Scientist: The target is a DUF1285 domain-containing protein from Alphaproteobacteria: MTDLLSLAADLSAARDDAPLPVERWNPERCGAMDLVIRADGTWVHEGRPIARSALVRLFSRVLRRDEGGFVLVTPAEKLEIEVEDAPFLAVDVDRTEAGYAFRTNVGDVVTAGPDHPLTVRPSEAAGTEVAYVLVRGGLEARLSRAVWFRLLEEEAQTEEDGTVFVESGGTRFVLGRTT

The starting nanobody, numbered sequentially along its chain, is: QVQLQESGGGLVQAGGSLRLSCAASGNLSDYAIFGWYRQAPGKERELVASIFLLGLTAYADSVKGRFTISRDNAKNTVYLQMNSLKPEDTAVYYCAAILLYGDDDDDDDDLEFDYWGQGTQVTVSS

Modelled complex:
């Protein structure tokens, strides 16, 4: 137990919520893992959900977006995985003085702004437009339906021309149009 | 059912080497973490080495530079190479594992080793 926490702490050695330096790791051992991160945020290994949230949070710290897709990577090994839409799911949003803080299913919290842009675009996996927030290192969180609905109904403003938007982190983010 | 079986223990002179093996049922890819624990008489069980699915390893300070944990996926076996053995390394050594799959608990902040072998005795004579 203590040693497991020590291992997790080593992976999270960067303080102040900074990401691990996964971009620096180029291990010689490469392979693939039968792991799918579903659009709903479920991690599925060899067709079986990984229900232990502590393991999902641990693995999420070593997730990296590479040119050809997503990997789990450490200084020792790199394993290719599959991501259906986005690697994270934003499951909550809070209004703060700095803007809108999104919390992911793996425990990240980011405030939408210039460093964490909020984007709406078509998703092949959903067959419709979906909202995303950039979390870290090219890794995005898809907004859950509940978070999206709350943002639209409780926070969004509409301009005279029908543009629907929110302001966060000193930046305006367009969510859609009424017409 | 998960089964872990240790082997390779024995009597060795100080300065010598032993390699412990832990044969695991199923595929090693089903396991998130393996650990080697030891327990000397009258002492509490302590973790001496661990290996994570992605190849990261960790060691107790007392064994760093002398012990090496490794795995062989083809043989479904995890190893502990013990070099420069000292009398204080005398203990029963246990293999332990955490599976990727577990209970459907919601927010489990702690990870505990789920499965344990029966142990193998290592005795280092002076």
């Amino acid at each position: 137990m203590t040693d497991l926490l020590s291992l997790a702490a080593d992976l999270s050695a960067a303080r102040d919520d900074a990401p691990l330096p996964v971009e620096r790791w180029n291990p010689e051992r490469c392979g693939a893992m039968d792991l799918v991160i579903r659009a709903d945020g479920t991690w599925v290994h060899e067709g079986r959900p990984i229900a232990r949230s502590a393991l999902v949070r641990l693995f999420s710290r070593v997730l990296r977006r590479d040119e050809g897709g997503f990997v789990l990577v450490t200084p020792a090994e790199k394993l290719e995985i599959e991501v259906e839409d986005a690697p994270f799911l934003a499951v909550d949003v809070d209004r703060t003085e700095a803007g809108y803080a999104f919390r992911t299913n793996v425990g990240d919290v980011v405030t939408a702004g210039p460093d964490h842009p909020l984007t709406v675009r078509p998703s092949e996996a959903a067959g419709t437009e979906v909202a995303y927030v950039l979390v870290r290192g090219g890794l995005e969180a898809r907004l859950s339906r509940a978070v999206w609905f709350r943002l639209l109904e409780e926070e969004a403003q509409t301009e005279e021309d029908g543009t629907v938007f929110v302001e966060s982190g000193g930046t305006r983010f367009v969510l859609g149009r009424t017409t | 059912q998960v089964q872990l079986q240790e082997s390779g223990g024995g009597l060795v002179q100080a300065g010598g080497s032993l390699r412990l093996s832990c044969a695991a049922s199923g595929n090693l890819s089903d396991y998130a973490i393996f650990g080697w624990y030891r327990q000397a008489p009258g002492k509490e069980r302590e973790l001496v080495a661990s290996i994570f699915l992605l190849g990261l390893t960790a060691y107790a300070d007392s064994v760093k530079g002398r012990f090496t944990i490794s795995r062989d996926n083809a043989k479904n076996t995890v190893y502990l190479q013990m070099n420069s053995l000292k009398p204080e390394d005398t203990a029963v050594y246990y293999c332990a594992a955490i599976l990727l799959y577990g209970d459907d608990d919601d927010d489990d902040d702690d990870l505990e080793f789920d499965y344990w072998g029966q142990g193998t005795q290592v005795t280092v004579s002076s």

Colleague: The structures and binding effects here are all computational predictions, with no experimental measurements behind them.

Scientist: Does the Leu53→Ser/Leu56→Tyr mutant bind more poorly than the starting nanobody?

Colleague: No, it is predicted to bind more strongly and becomes the reference. In CDR2, Ser53 gives up leucine's contact with target Met33. Tyr56 still meets target Leu11 and Thr74 but also reaches Pro75, plausibly a good partner for a flat ring. The pose shifts too, so neither swap can take sole credit.

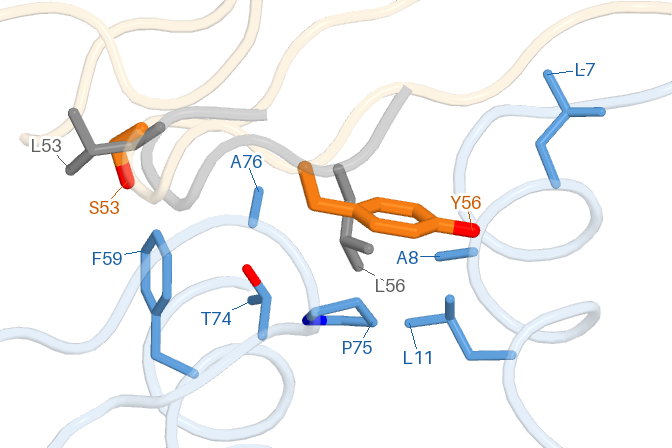
Leu53→Ser/Leu56→Tyr near target Leu11, Phe59, Thr74 and Pro75, with old side chains gray, new ones orange and target residues blue. Dashes in these pictures mark polar contacts in a single prediction; only those that persist from model to model count as bonds in the text.

Scientist: How does Tyr59→Leu/Leu111→Trp affect recognition of the target?

Colleague: Predicted recognition suffers badly, so the reference stays. Binder position 59 loses its faint touch on target Leu7. In CDR3, Leu111 rests against the target's helical Ala54 and Leu55, whereas tryptophan meets Leu58 instead. Binder Leu54 also loses its backbone hydrogen bond to target Thr74, so the bulky ring may be disturbing the wider fit.

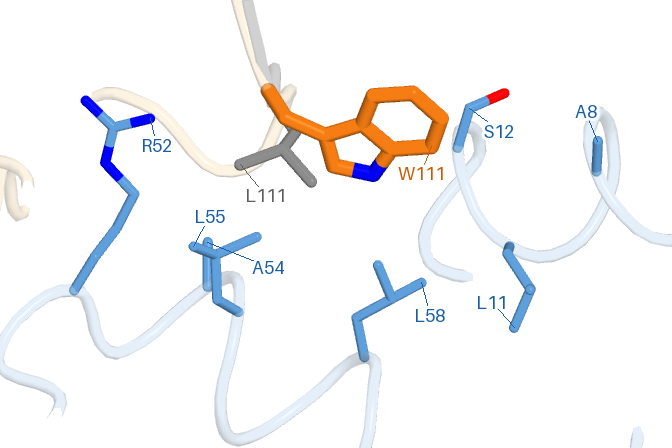
Leu111→Trp beside target Ala54, Leu55 and Leu58.

Scientist: Is Ser53→His/Ile98→Tyr likely to hurt the interaction?

Colleague: Yes, the predicted loss is large, and both swaps are dropped. His53 reaches target Met33, while Tyr98 in CDR3 keeps isoleucine's contact with target Leu55 and adds Arg52. However, binder Leu111 comes away from that same Leu55. Crowding by tyrosine is possible, but the contacts don't clearly explain so large a loss.

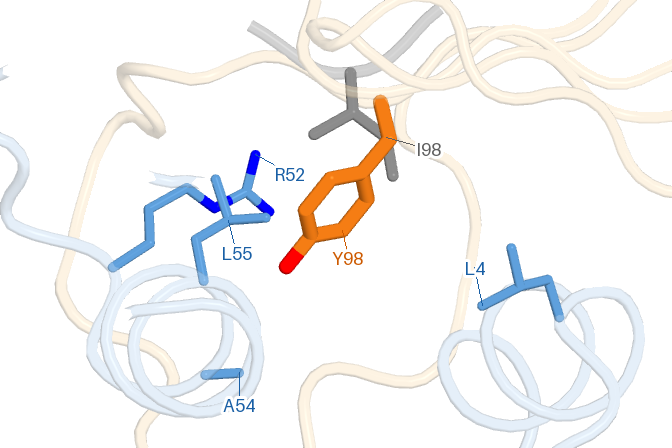
Ile98→Tyr near target Arg52 and Leu55.

Scientist: Does Tyr101→Ser favour or disfavour binding?

Colleague: It favours binding in the prediction, and this mutant is the new reference. The CDR3 tyrosine lies against target His45 and Arg48 and hydrogen-bonds to the histidine; serine retains only the Arg48 contact. Elsewhere, binder Arg71 gains a salt bridge to target Glu77. Perhaps the smaller residue lets the nanobody settle differently, since the local losses don't explain a gain.

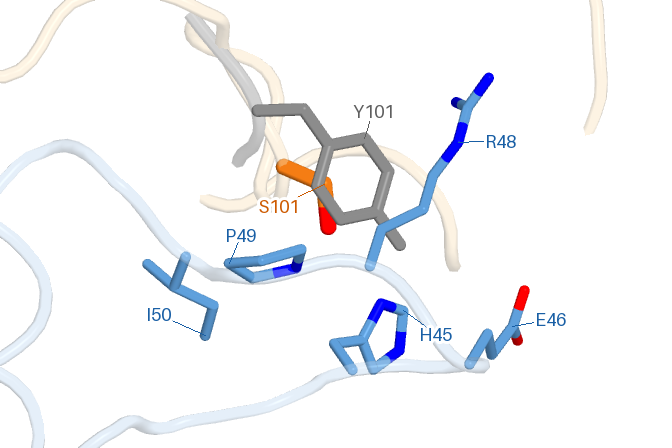
Tyr101→Ser beside target His45 and Arg48.

Scientist: Is Phe52→Asp a gain-of-affinity swap?

Colleague: No, predicted affinity falls sharply, so it is discarded. This CDR2 phenylalanine sits against Ala8, Leu11 and Leu58, a nonpolar patch on the target's helices. Aspartate only grazes target Phe59, the pose shifts, and binder Ile33 leaves target Leu4. A short, charged side chain probably cannot cover that patch and is costly to remove from water.

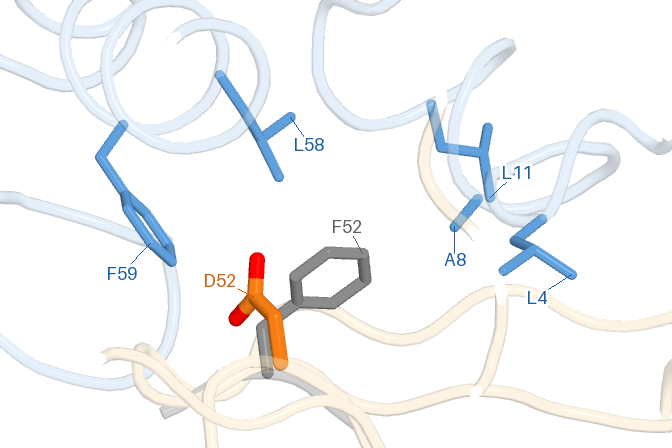
Phe52→Asp among target Ala8, Leu11, Leu58 and Phe59.

Scientist: Would Phe52→Leu/Leu54→Gly bind more poorly than the reference?

Colleague: Yes, far more poorly by prediction, and the reference stands. Leu52 still finds nonpolar partners in target Leu58 and Phe59. Binder Leu54, also in CDR2, nestles between target Phe59 and the strand residues Leu72, Thr74, Glu77 and Leu79. Glycine keeps only the backbone hydrogen bond to Thr74. I suspect the vacated space, although both swaps could contribute.

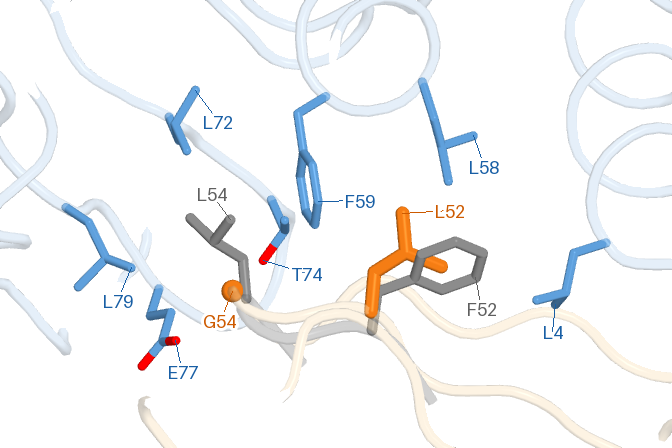
Phe52→Leu/Leu54→Gly near target Leu58, Phe59, Leu72, Thr74 and Leu79.

Scientist: What does Leu54→Val/Asp108→Tyr do to recognition?

Colleague: Modelled recognition suffers, so neither swap is kept. Valine preserves the backbone hydrogen bond and contacts with target Leu72, Thr74 and Leu79, but no longer reaches Phe59 or Glu77. In CDR3, Tyr108 makes a backbone hydrogen bond to target Arg57, where aspartate has no lasting contact. That apparently cannot offset the shorter side chain at 54.

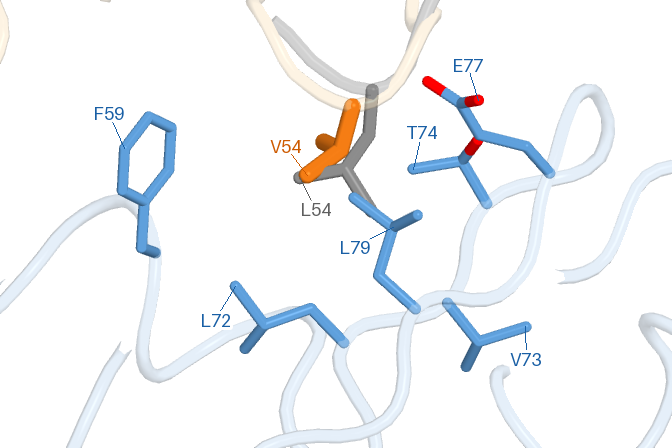
Leu54→Val among target Phe59, Leu72, Thr74 and Leu79.

Scientist: Should I expect Phe52→Leu/Leu100→Phe to hurt the interaction?

Colleague: No, it is predicted to help, and both swaps enter the reference. Leu52 now meets target Leu7, Leu11 and Phe59. In CDR3, Phe100 keeps leucine's contacts with target His45 and Phe59 and adds Met33 and Ile50, suggesting that the broader ring fills this largely nonpolar site better. The swaps' contributions can't be separated, but tolerance of Leu52 here points to glycine as the earlier problem.

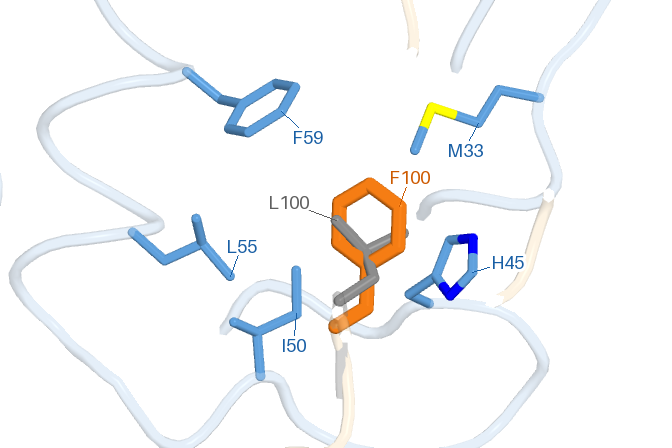
Leu100→Phe among target Met33, His45, Ile50 and Phe59.

Scientist: Which way does Phe100→Ile/Leu111→Tyr push binding?

Colleague: It disfavours predicted binding, leaving the reference unchanged. Ile100 holds on to target His45 and Ile50 but loses Met33 and Phe59. Tyr111 stays with target Leu4 and Ala54 while trading Leu55 for Leu5. Like tryptophan, then, it misses Leu55, hinting that leucine's shape suits this spot, though either swap could cause the loss.

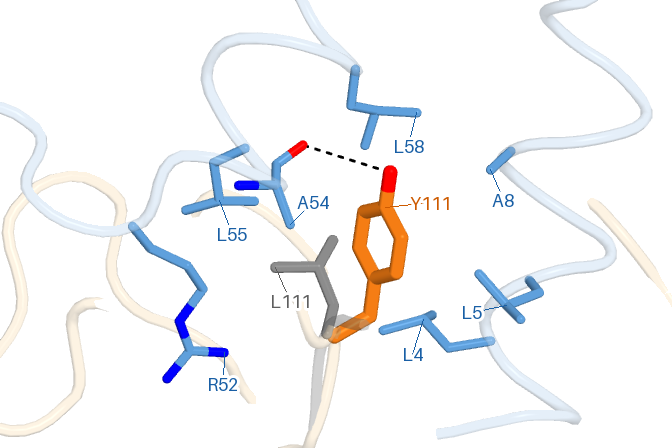
Leu111→Tyr near target Leu4, Leu5, Ala54 and Leu55.

Scientist: Does Ile33→Gln/Ser53→Gln gain affinity?

Colleague: No, computed affinity drops, and we keep the reference. Ile33 in CDR1 leans on target Leu4 and Leu55; glutamine leaves both and merely brushes Leu7 and Leu58. Gln53 makes fuller contact than serine, meeting target Met33 and Phe59. A polar amide among leucines is a likely cost, although no mutant with a larger residue at 53 has outdone the serine version either.

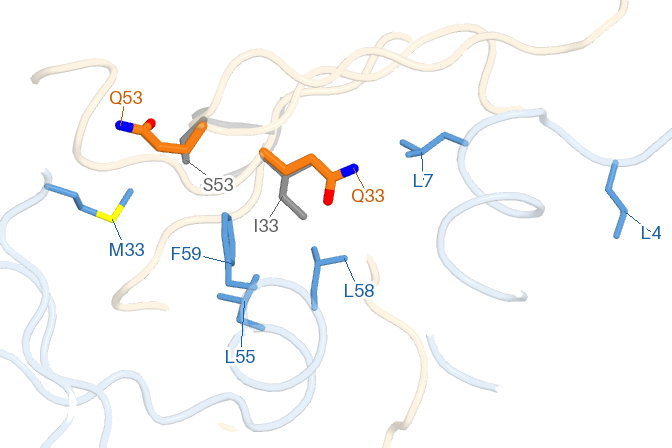
Ile33→Gln/Ser53→Gln near target Leu4, Met33, Leu55 and Phe59.

Scientist: Is the Leu54→Thr/Leu111→Tyr mutant a poorer binder than the reference?

Colleague: Yes, it is expected to be weaker and is set aside. Thr54 touches target Phe59 and Leu72 but loses Leu79 and Thr74, including the backbone hydrogen bond. Tyr111 again exchanges target Leu55 for Leu5. Threonine may be too short and polar for its site, but the tyrosine could share the blame.

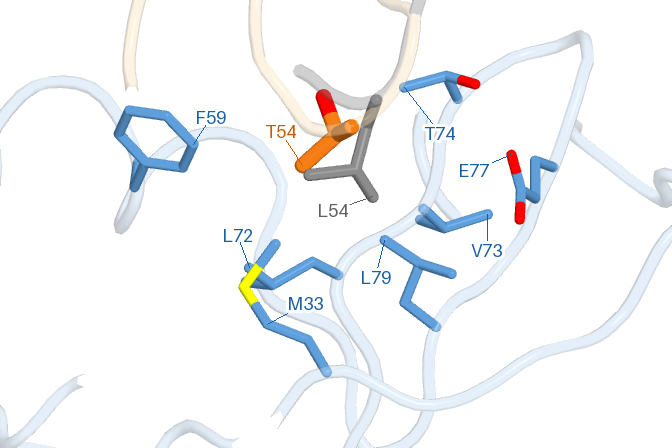
Leu54→Thr near target Phe59, Leu72, Thr74 and Leu79.

Scientist: How does recognition respond to Tyr56→Asn?

Colleague: It suffers in the prediction, so tyrosine stays. In the reference, the ring spans target Leu11, Trp25, Thr74 and Pro75. Asparagine retains Leu11 and Thr74 but misses the loop residues Trp25 and Pro75. This lone swap supports the idea that an aromatic ring's reach is valuable here.

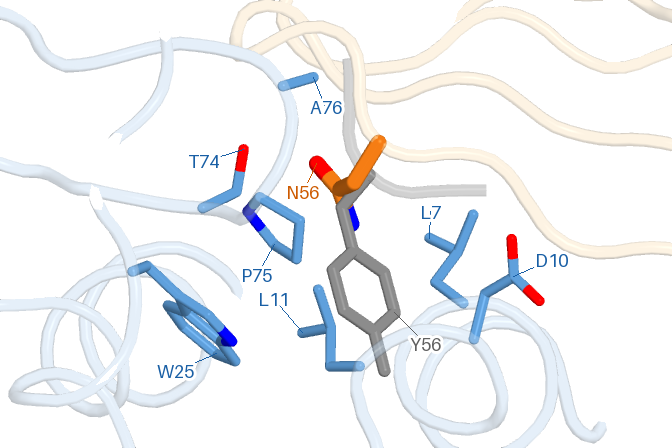
Tyr56→Asn beside target Leu11, Trp25, Thr74 and Pro75.

Scientist: Is Leu54→Arg/Ala58→Met likely to harm the interaction?

Colleague: Yes, the modelled interaction is much weaker, and neither swap carries forward. Arg54 keeps the backbone hydrogen bond and forms a salt bridge with target Glu77, but abandons Phe59 and Leu72. Met58 in CDR2 adds target Leu11 to alanine's contact with Leu7. The salt bridge seems a poor exchange for nonpolar packing, though methionine's effect isn't isolated.

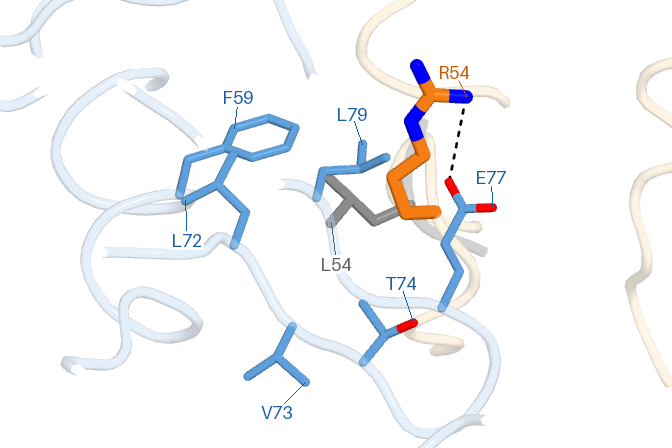
Leu54→Arg near target Phe59, Leu72, Glu77 and Leu79.

Scientist: Does Asp104→Tyr/Asp105→Trp work for or against binding?

Colleague: Neither: predicted binding is about the same, so the aspartates stay. Both belong to CDR3's acidic stretch. Asp104 touches target Ala51, whereas tyrosine only skims Arg52, and position 105 has no lasting contact with either side chain. Binder Ser101 gains hydrogen bonds to target Arg48 without evident benefit. The rings presumably find little surface to cover.

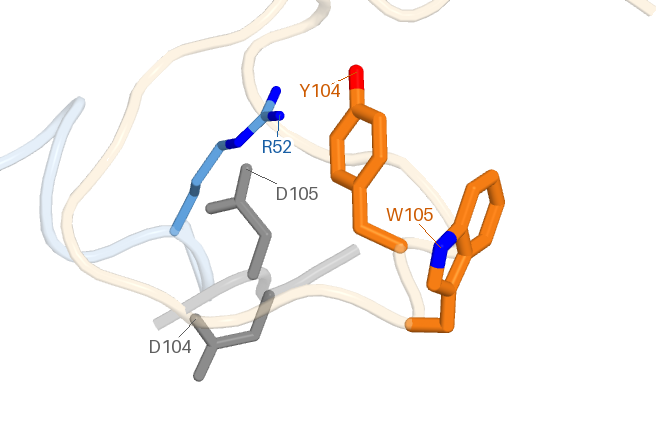
Asp104→Tyr/Asp105→Trp near target Arg52, with the old binder laid onto the new pose.

Scientist: Would Asp106→Ser raise affinity?

Colleague: No, predicted affinity is essentially unchanged, and the reference is retained. Neither aspartate nor serine at this CDR3 position stays in contact with the target, which probably explains why removing the charge matters so little.

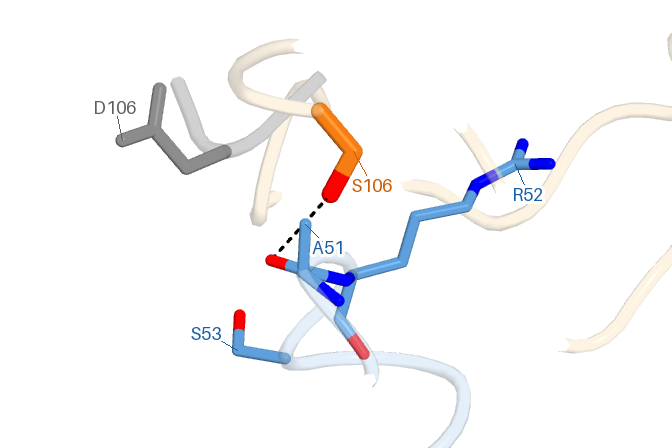
Asp106→Ser with target Ala51, Arg52 and Ser53, the old binder laid onto the new pose.

Scientist: Which design comes out best overall?

Colleague: The one carrying Phe52→Leu/Leu53→Ser/Leu56→Tyr/Leu100→Phe/Tyr101→Ser. It is predicted to bind far better than the start, with a confidently modelled interface. Its sequence is: QVQLQESGGGLVQAGGSLRLSCAASGNLSDYAIFGWYRQAPGKERELVASILSLGYTAYADSVKGRFTISRDNAKNTVYLQMNSLKPEDTAVYYCAAILFSGDDDDDDDDLEFDYWGQGTQVTVSS

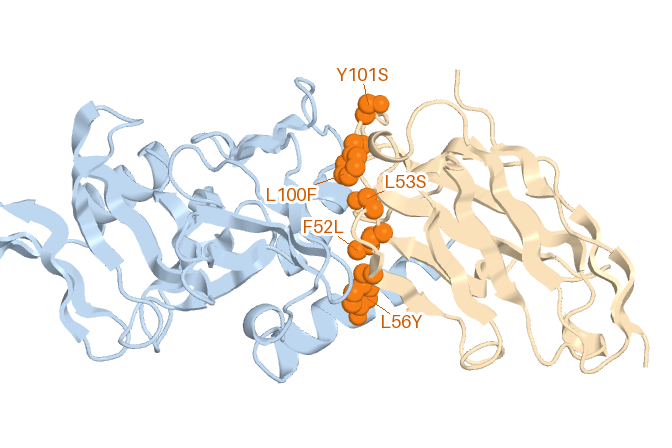
The whole final complex, with the target pale blue, the binder pale orange and side chains that differ from the start as orange spheres.

Scientist: So what does this target want from a binder?

Colleague: The predictions favour well-fitted nonpolar side chains. Binder position 52 needs a hydrophobic residue against the target's helices. Position 54 prefers leucine, bridging target Phe59 and the strands while its backbone bonds to Thr74. Aromatic rings suit 56, reaching target Trp25 and Pro75, and 100, among target Met33, His45, Ile50 and Phe59. Ile33 and Leu111 cover target Leu4 and Leu55. Serine serves at binder 53 and 101. Binder Asp109 and Asp114 form salt bridges with target Arg57 and Arg52, though no mutant tests them.

The predictions argue against aspartate at binder 52 and asparagine at 56. Evidence from paired swaps also discourages shorter or charged residues at 54, glutamine at 33 and large rings at 98 or 111. Changes at 104 to 106 appear to offer little.